The starting design was a nanobody that sat against a mostly loop-built surface of its target, a blue (type 1) copper domain-containing protein from Flavobacteriaceae. All structures here were modelled, and every statement about binding came from scoring their interfaces rather than from measurement.

Target: MISLKTKRLLQFVFVLGIGIPAIAQGTPKKYKVEIRKMKFIPANISVKKGDTIVWINKDFYPHDVTDEKNRAWSSKQFGQNETWSKVITKDEDYFCDLHKTMKGTIRVNK

Starting nanobody: QVQLQESGGGLVQAGGSLRLSCAASGNITVSDDMGWYRQAPGKEREFVAAIYSDGSTYYADSVKGRFTISRDNAKNTVYLQMNSLKPEDTAVYYCASKSLPYWGQGTQVTVSS

Structure prediction before any mutation:
């Protein structure tokens, strides 16, 4: 009885559900970095590859999030309560190009 | 609901002074982060000054040394003291809380040469 139901369920899942492992991939997590008082908060964050970081500017000055190594990417300026997001694929060092002492780091957990 | 009301604007000669007030009500308390913006006709809104919850302040370069932001927590009011006013300070001045998107109606400052 259980094996017949399990058999039909597995067969049904097999017919529909070989795509289920791809559909059942966990949703990447979103992390918030707040910009306030000329700082990224938290300034240093660890995430998994594929996670998203959302920066929200809670300061009154416009800010940006810019790749420190070679400026390969940048949010451009965004104002109070505006957001910018990035999917994280590798370790990043970044800064605000308007306020070059404002720095942050992202590390991908292994 | 949340409300910010600016006042104290007016017409003033270059070199003069004005003190703006921003009365907060509803769930806004001025002991949190507060700021001032201004917008001149045909221009984008620009930052003027901020006062943070720890009492520290920050100013746009164009107003630094001339403007002072302060607050009175008992009156739930933020102030902008504007000294040595210039024609380029002519704008509508808005106060803002950390909890945008609320702006007040603003108060007009007109500095004549």
């Amino acid at each position: 009885m259980i094996s017949l139901k399990t058999k039909r369920l597995l067969q049904f899942v097999f017919v529909l559900g070989i795509g289920i492992p791809a559909i059942a991939q966990g949703t990447p997590k979103k992390y918030k970095v707040e910009i306030r008082k000329m700082k990224f908060i938290p300034a240093n964050i660890s995430v998994k590859k594929g996670d998203t970081i959302v920066w929200i500017n809670k300061d009154f000055y416009p800010h940006d999030v810019t790749d420190e190594k070679n400026r390969a990417w940048s949010s451009k300026q965004f104002g109070q309560n505006e957001t910018w997001s990035k999917v994280i694929t590798k370790d990043e060092d970044y800064f605000c190009d308007l306020h070059k002492t404002m720095k942050g780091t992202i590390r991908v957990n292994k | 609901q949340v409300q910010l009301q600016e006042s104290g604007g007016g017409l003033v000669q270059a070199g003069g002074s004005l003190r703006l007030s921003c009365a907060a009500s509803g769930n806004i308390t001025v002991s949190d982060d507060m700021g001032w913006y201004r917008q001149a006709p045909g221009k984008e809104r620009e930052f003027v000054a901020a006062i943070y919850s720890d009492g520290s302040t920050y100013y746009a370069d164009s107003v630094k040394g001339r403007f002072t932001i302060s607050r009175d927590n008992a009156k739930n009011t933020v102030y902008l003291q504007m000294n040595s006013l210039k024609p380029e300070d002519t704008a509508v001045y808005y106060c803002a809380s950390k909890s945008l998107p609320y702006w007040g109606q603003g108060t007009q400052v007109t500095v004549s040469s």

Numbering runs sequentially along each chain, not by an antibody scheme. The binder's Asp33, Tyr37, Phe47, Ala50 and Ala96 surrounded target Phe60, while its Phe47 and Tyr58 lay against target Tyr61. Binder Asp33 and Asp54 formed salt bridges with target Arg36 and Lys37, respectively, and CDR3 reached target Gln80 and Asn81.

The first design made the CDR3 change Leu100→Gly, and predicted affinity was higher. Leucine had rested against target Gln80 and Asn81, which glycine only grazed. Binder Tyr37 lost its hydrogen bond to Gln80 and binder Tyr52 its packing against target Asp59, but the backbone of binder Lys98 gained a hydrogen bond to Asn81. Removing the side chain may have let the loop settle against these polar residues. This design became the current lead.

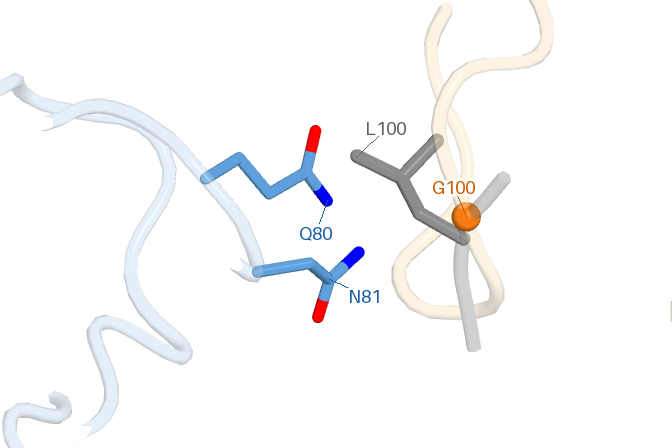
Leu100→Gly beside target Gln80 and Asn81, with the old side chain in gray, the new one in orange and target residues in blue. The close-ups each come from a single predicted structure, whose polar contacts are dashed; some don't hold up in repeat predictions, and the text doesn't count them.

Ala50→Leu, in CDR2, was predicted to be severely damaging. Alanine had touched target Phe60, and with leucine the binder could not be placed reliably. The space beside the ring probably had no room for a larger group.

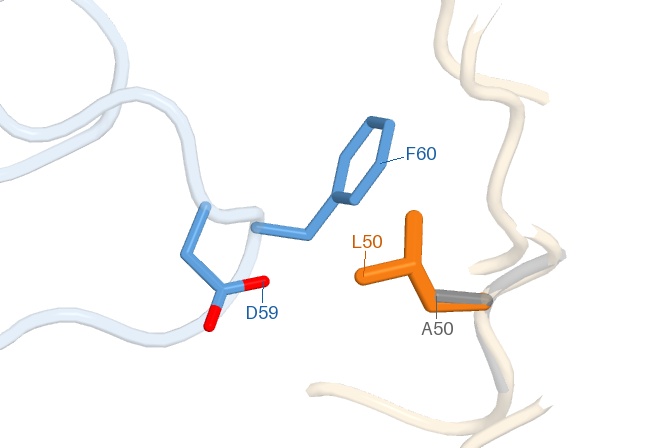
Ala50→Leu laid onto the earlier design's pose, with target Asp59 and Phe60.

Ser56→Leu, also in CDR2, was expected to reduce affinity. Both residues only brushed target Lys37, and the backbone hydrogen bond from binder Lys98 to target Asn81 disappeared. A hydrophobic side chain apparently offered little beside the charged lysine.

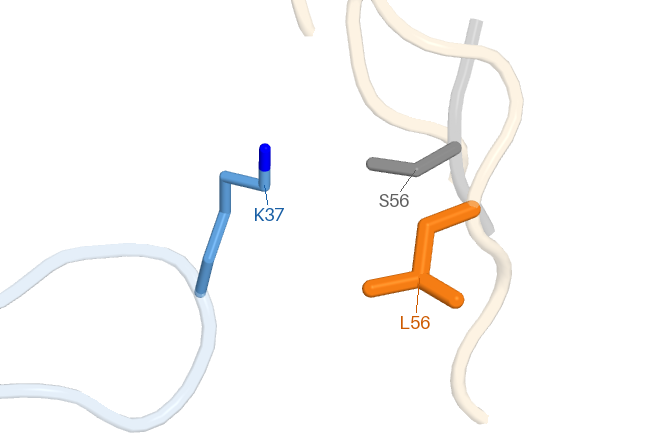
Ser56→Leu near target Lys37.

The next design combined Ser53→Asp in CDR2 with Ser99→Glu in CDR3 and was expected to be a stronger binder. At position 53, a hydrogen bond to target Arg36 became a salt bridge, while Glu99 made only glancing contact with target Gln80 and Asn81. The new charge pair was the likelier explanation, though neither change was tested alone. Both were carried forward.

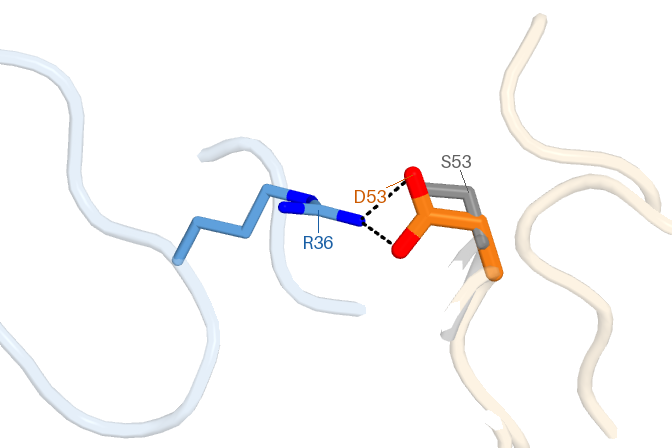
Ser53→Asp with target Arg36.

Ser56→Asp was computed to be favorable. Where serine had scarcely reached target Lys37, aspartate lay against it and formed a salt bridge, and binder Tyr52 gained a hydrogen bond to target Tyr61. Given the leucine result, complementary charge seemed to be what this position rewarded. The change joined the current lead.

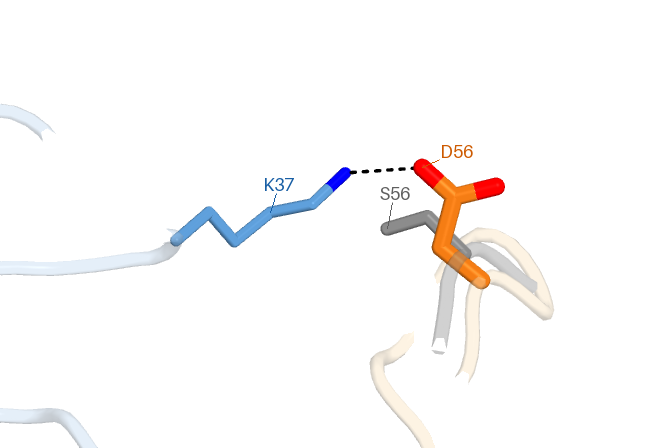
Ser56→Asp with target Lys37.

With Tyr52→Phe and Tyr58→Phe together in CDR2, predicted affinity was much lower. Phe52 still lay against target Arg36 and Lys37 but, lacking a hydroxyl, lost the hydrogen bonds to target Asp59 and Tyr61. Phe58 kept its contact with target Met38 and lost that with Tyr61. At least one hydroxyl appeared to matter, but the pair could not show which.

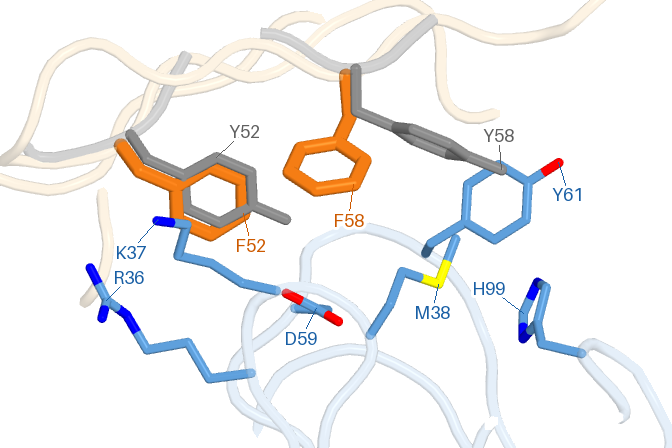
Tyr52→Phe and Tyr58→Phe with target Arg36, Lys37, Met38, Asp59 and Tyr61.

Gly100→Asp was computed to be unfavorable. In the current lead, the glycine backbone hydrogen-bonded to target Asn81, whereas aspartate made no lasting contact with the target. A new salt bridge between binder Glu99 and target Lys58 evidently did not make up the difference.

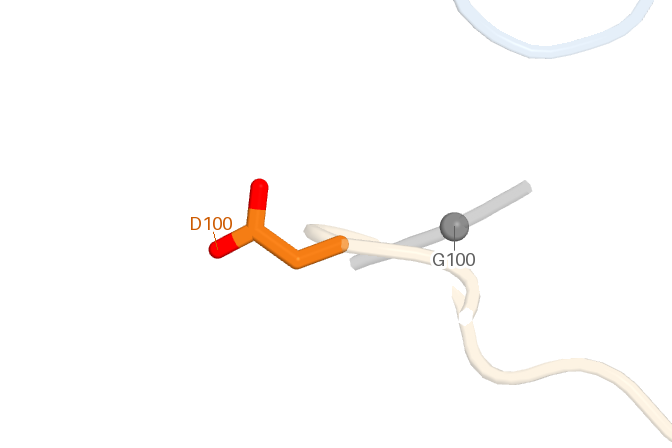
Gly100→Asp, with the old binder laid onto the new pose and no target residue close enough to be drawn.

The CDR2 change Asp54→Gly was expected to reduce affinity sharply. It removed a salt bridge to target Lys37, and although binder Asp53 picked up that lysine, binder Asp56 no longer lay against it. Binder Tyr52 also lost its hydrogen bond to target Tyr61. Asp54 may therefore have held its neighbors in position as well as supplying charge.

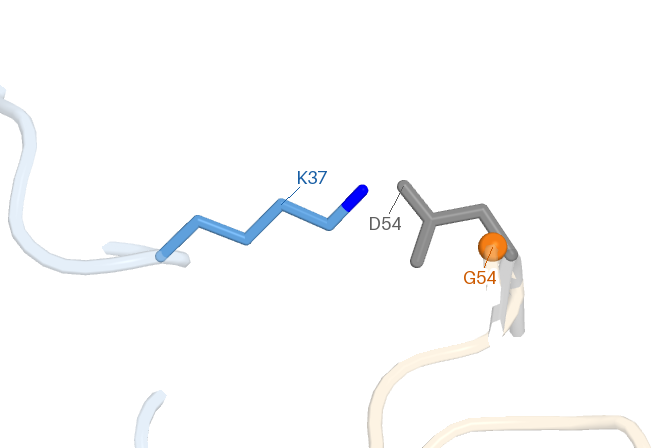
Asp54→Gly near target Lys37.

Gly100→Leu restored the original residue and gave what was expected to be a weaker binder. As with aspartate, the backbone hydrogen bond to target Asn81 went, no persistent contact replaced it, and binder Glu99 paired with target Lys58. That acidic and hydrophobic side chains behaved alike suggested that the loop needed glycine's small size or flexibility.

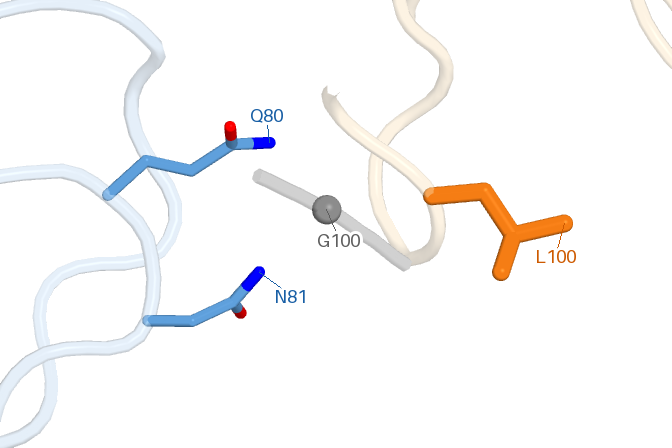
Gly100→Leu with target Gln80 and Asn81.

Tyr52→Leu was predicted to be highly damaging. Tyrosine had lain against target Arg36 and Lys37 while hydrogen-bonding to target Asp59 and Tyr61, but leucine touched only Tyr61. Binder Asp56 also let go of Lys37, which paired with binder Asp53 instead. Hydrophobic bulk alone seemed a poor substitute for a flat ring with a polar tip.

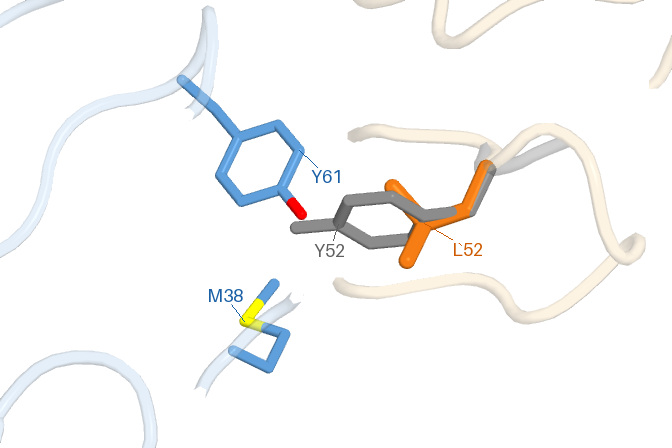
Tyr52→Leu, with the old binder laid onto the new pose, near target Met38 and Tyr61.

For Tyr52→Asp, predicted affinity was far lower. Aspartate touched target Lys37 but made neither of tyrosine's hydrogen bonds. Binder Asp53 again took over from Asp56 at that lysine, and binder Tyr58 lost contact with target Met38. Despite the basic residues nearby, this position appeared to need tyrosine's shape and reach more than a negative charge.

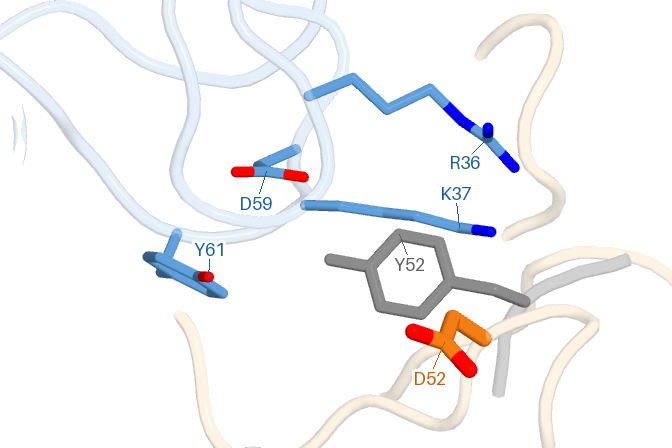
Tyr52→Asp with target Arg36, Lys37, Asp59 and Tyr61.

Asp56→Ile was expected to reduce affinity. The packing and salt bridge with target Lys37 vanished, and isoleucine found no stable partner. Binder Asp53 paired with the lysine, while binder Tyr52 lost its hydrogen bond to target Tyr61. Like the earlier leucine, this pointed to a site ill suited to hydrophobic residues.

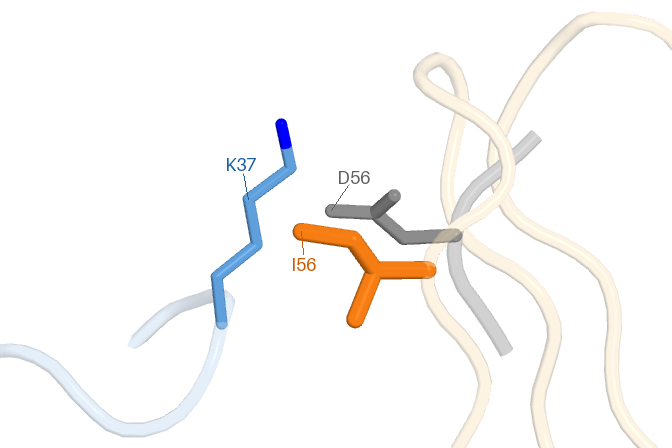
Asp56→Ile near target Lys37.

In CDR1, Asp33→Phe was computed to be strongly unfavorable. Aspartate had both paired with target Arg36 and touched target Phe60, and the variant had no dependable binding position. The ring removed the charge and may also have crowded Phe60.

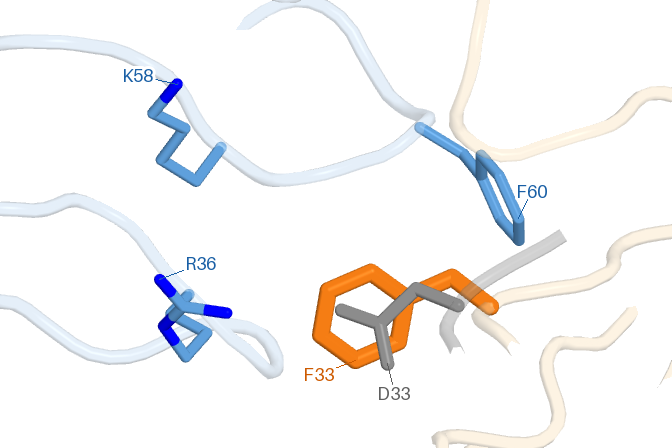
Asp33→Phe with target Arg36, Lys58 and Phe60.

The CDR3 change Ser97→Ala lowered predicted affinity. The backbone hydrogen bond to target Gln80 survived, and target Lys58 gained packing from binder Lys98 and a salt bridge from binder Glu99. These contacts did not explain the decline.

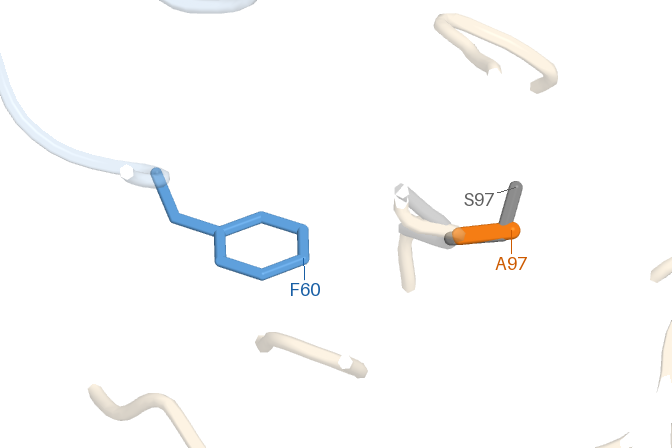
Ser97→Ala near target Phe60.

A design with Gly35→Asn in CDR1 and Asp54→Gly in CDR2 was expected to be a much weaker binder. Gly35 had sat at the edge of target Phe60 and Asp54 had paired with target Lys37, but the variant could not be docked with confidence. Asp54→Gly had already been costly alone, so the effect of asparagine remained unclear.

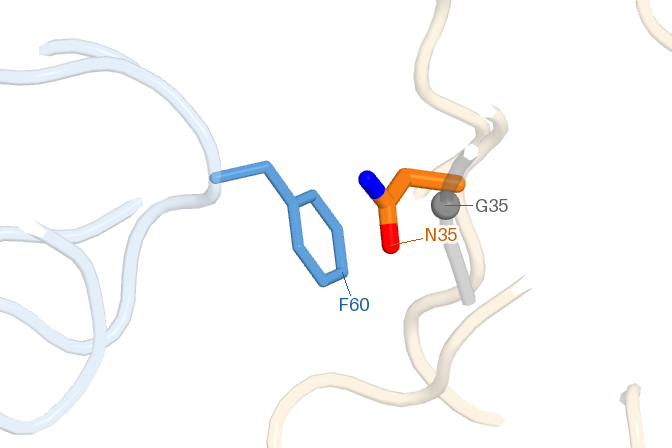
Gly35→Asn near target Phe60.

With Tyr52→Ile, predicted affinity was much lower. No trustworthy arrangement of the complex emerged. The short, branched side chain presumably could neither lie along target Arg36 and Lys37 as the ring had nor replace its hydrogen bonds to target Asp59 and Tyr61.

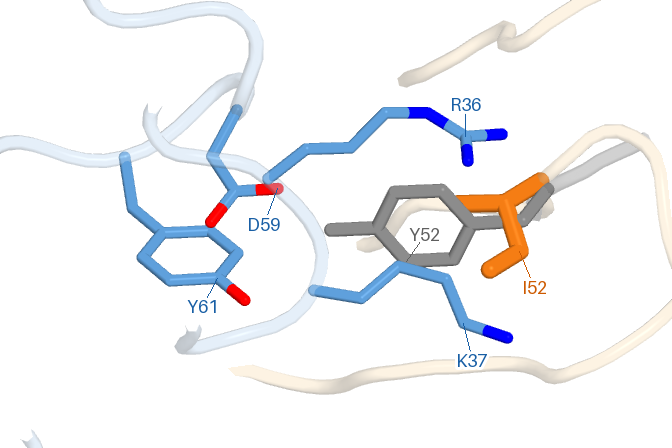
Tyr52→Ile laid onto the earlier design's pose, with target Arg36, Lys37, Asp59 and Tyr61.

Gly35→Ile in CDR1, combined with Lys98→Tyr in CDR3, was predicted to be very damaging. Gly35 had lightly touched target Phe60 and the Lys98 backbone had bonded to target Asn81, whereas the variant's placement was uncertain. Crowding near Phe60 would fit both designs that enlarged position 35, but each carried another change that could have been responsible.

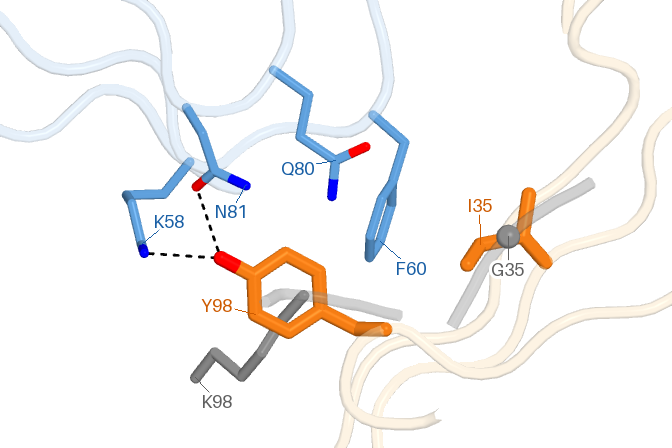
Gly35→Ile and Lys98→Tyr with target Lys58, Phe60, Gln80 and Asn81.

Asp33→Trp was expected to reduce affinity greatly. Aspartate's salt bridge to target Arg36 was no longer possible, and the modelling gave no reliable complex. Together with the phenylalanine result, this suggested that the spot between target Arg36 and Phe60 suited a small acid better than a large aromatic group.

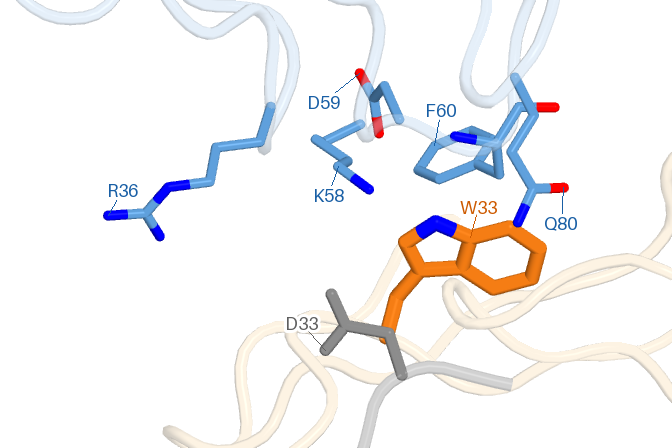
Asp33→Trp with target Arg36, Lys58, Asp59, Phe60 and Gln80.

The best design overall carried Ser53→Asp, Ser56→Asp, Ser99→Glu and Leu100→Gly. Its interface was modelled with confidence, and its predicted affinity was far higher than that of the starting nanobody.

Final nanobody: QVQLQESGGGLVQAGGSLRLSCAASGNITVSDDMGWYRQAPGKEREFVAAIYDDGDTYYADSVKGRFTISRDNAKNTVYLQMNSLKPEDTAVYYCASKEGPYWGQGTQVTVSS

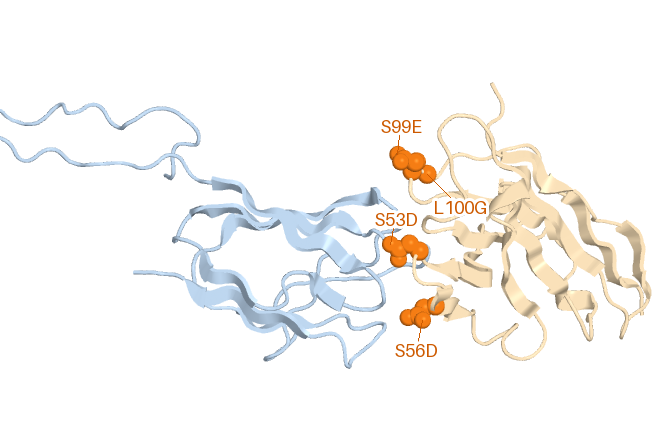
The whole final complex, with the target in pale blue, the binder in pale orange and side chains that differ from the start as orange spheres.

For this target, the predictions favor a snug pocket for its Phe60, lined by binder Tyr37, Phe47, Ala50 and Ala96, with position 50 and possibly position 35 kept small. They favor aspartates at binder positions 33 and 53 facing target Arg36, and at 54 and 56 facing target Lys37. Binder position 52 is best served by tyrosine, whose ring lies against those basic residues while it hydrogen-bonds to target Asp59 and Tyr61. Binder Tyr58 covers target Met38 and Tyr61, though it was never changed alone.

In CDR3, the predictions favor backbone hydrogen bonds to target Gln80 and Asn81, with serine at position 97 and glycine at 100. They argue against aromatic bulk at binder position 33, hydrophobic residues at 56, removing the acid at 54 and replacing Tyr52. A salt bridge to target Lys58 is a doubtful goal, since it arose only in designs predicted to bind more weakly than the current lead.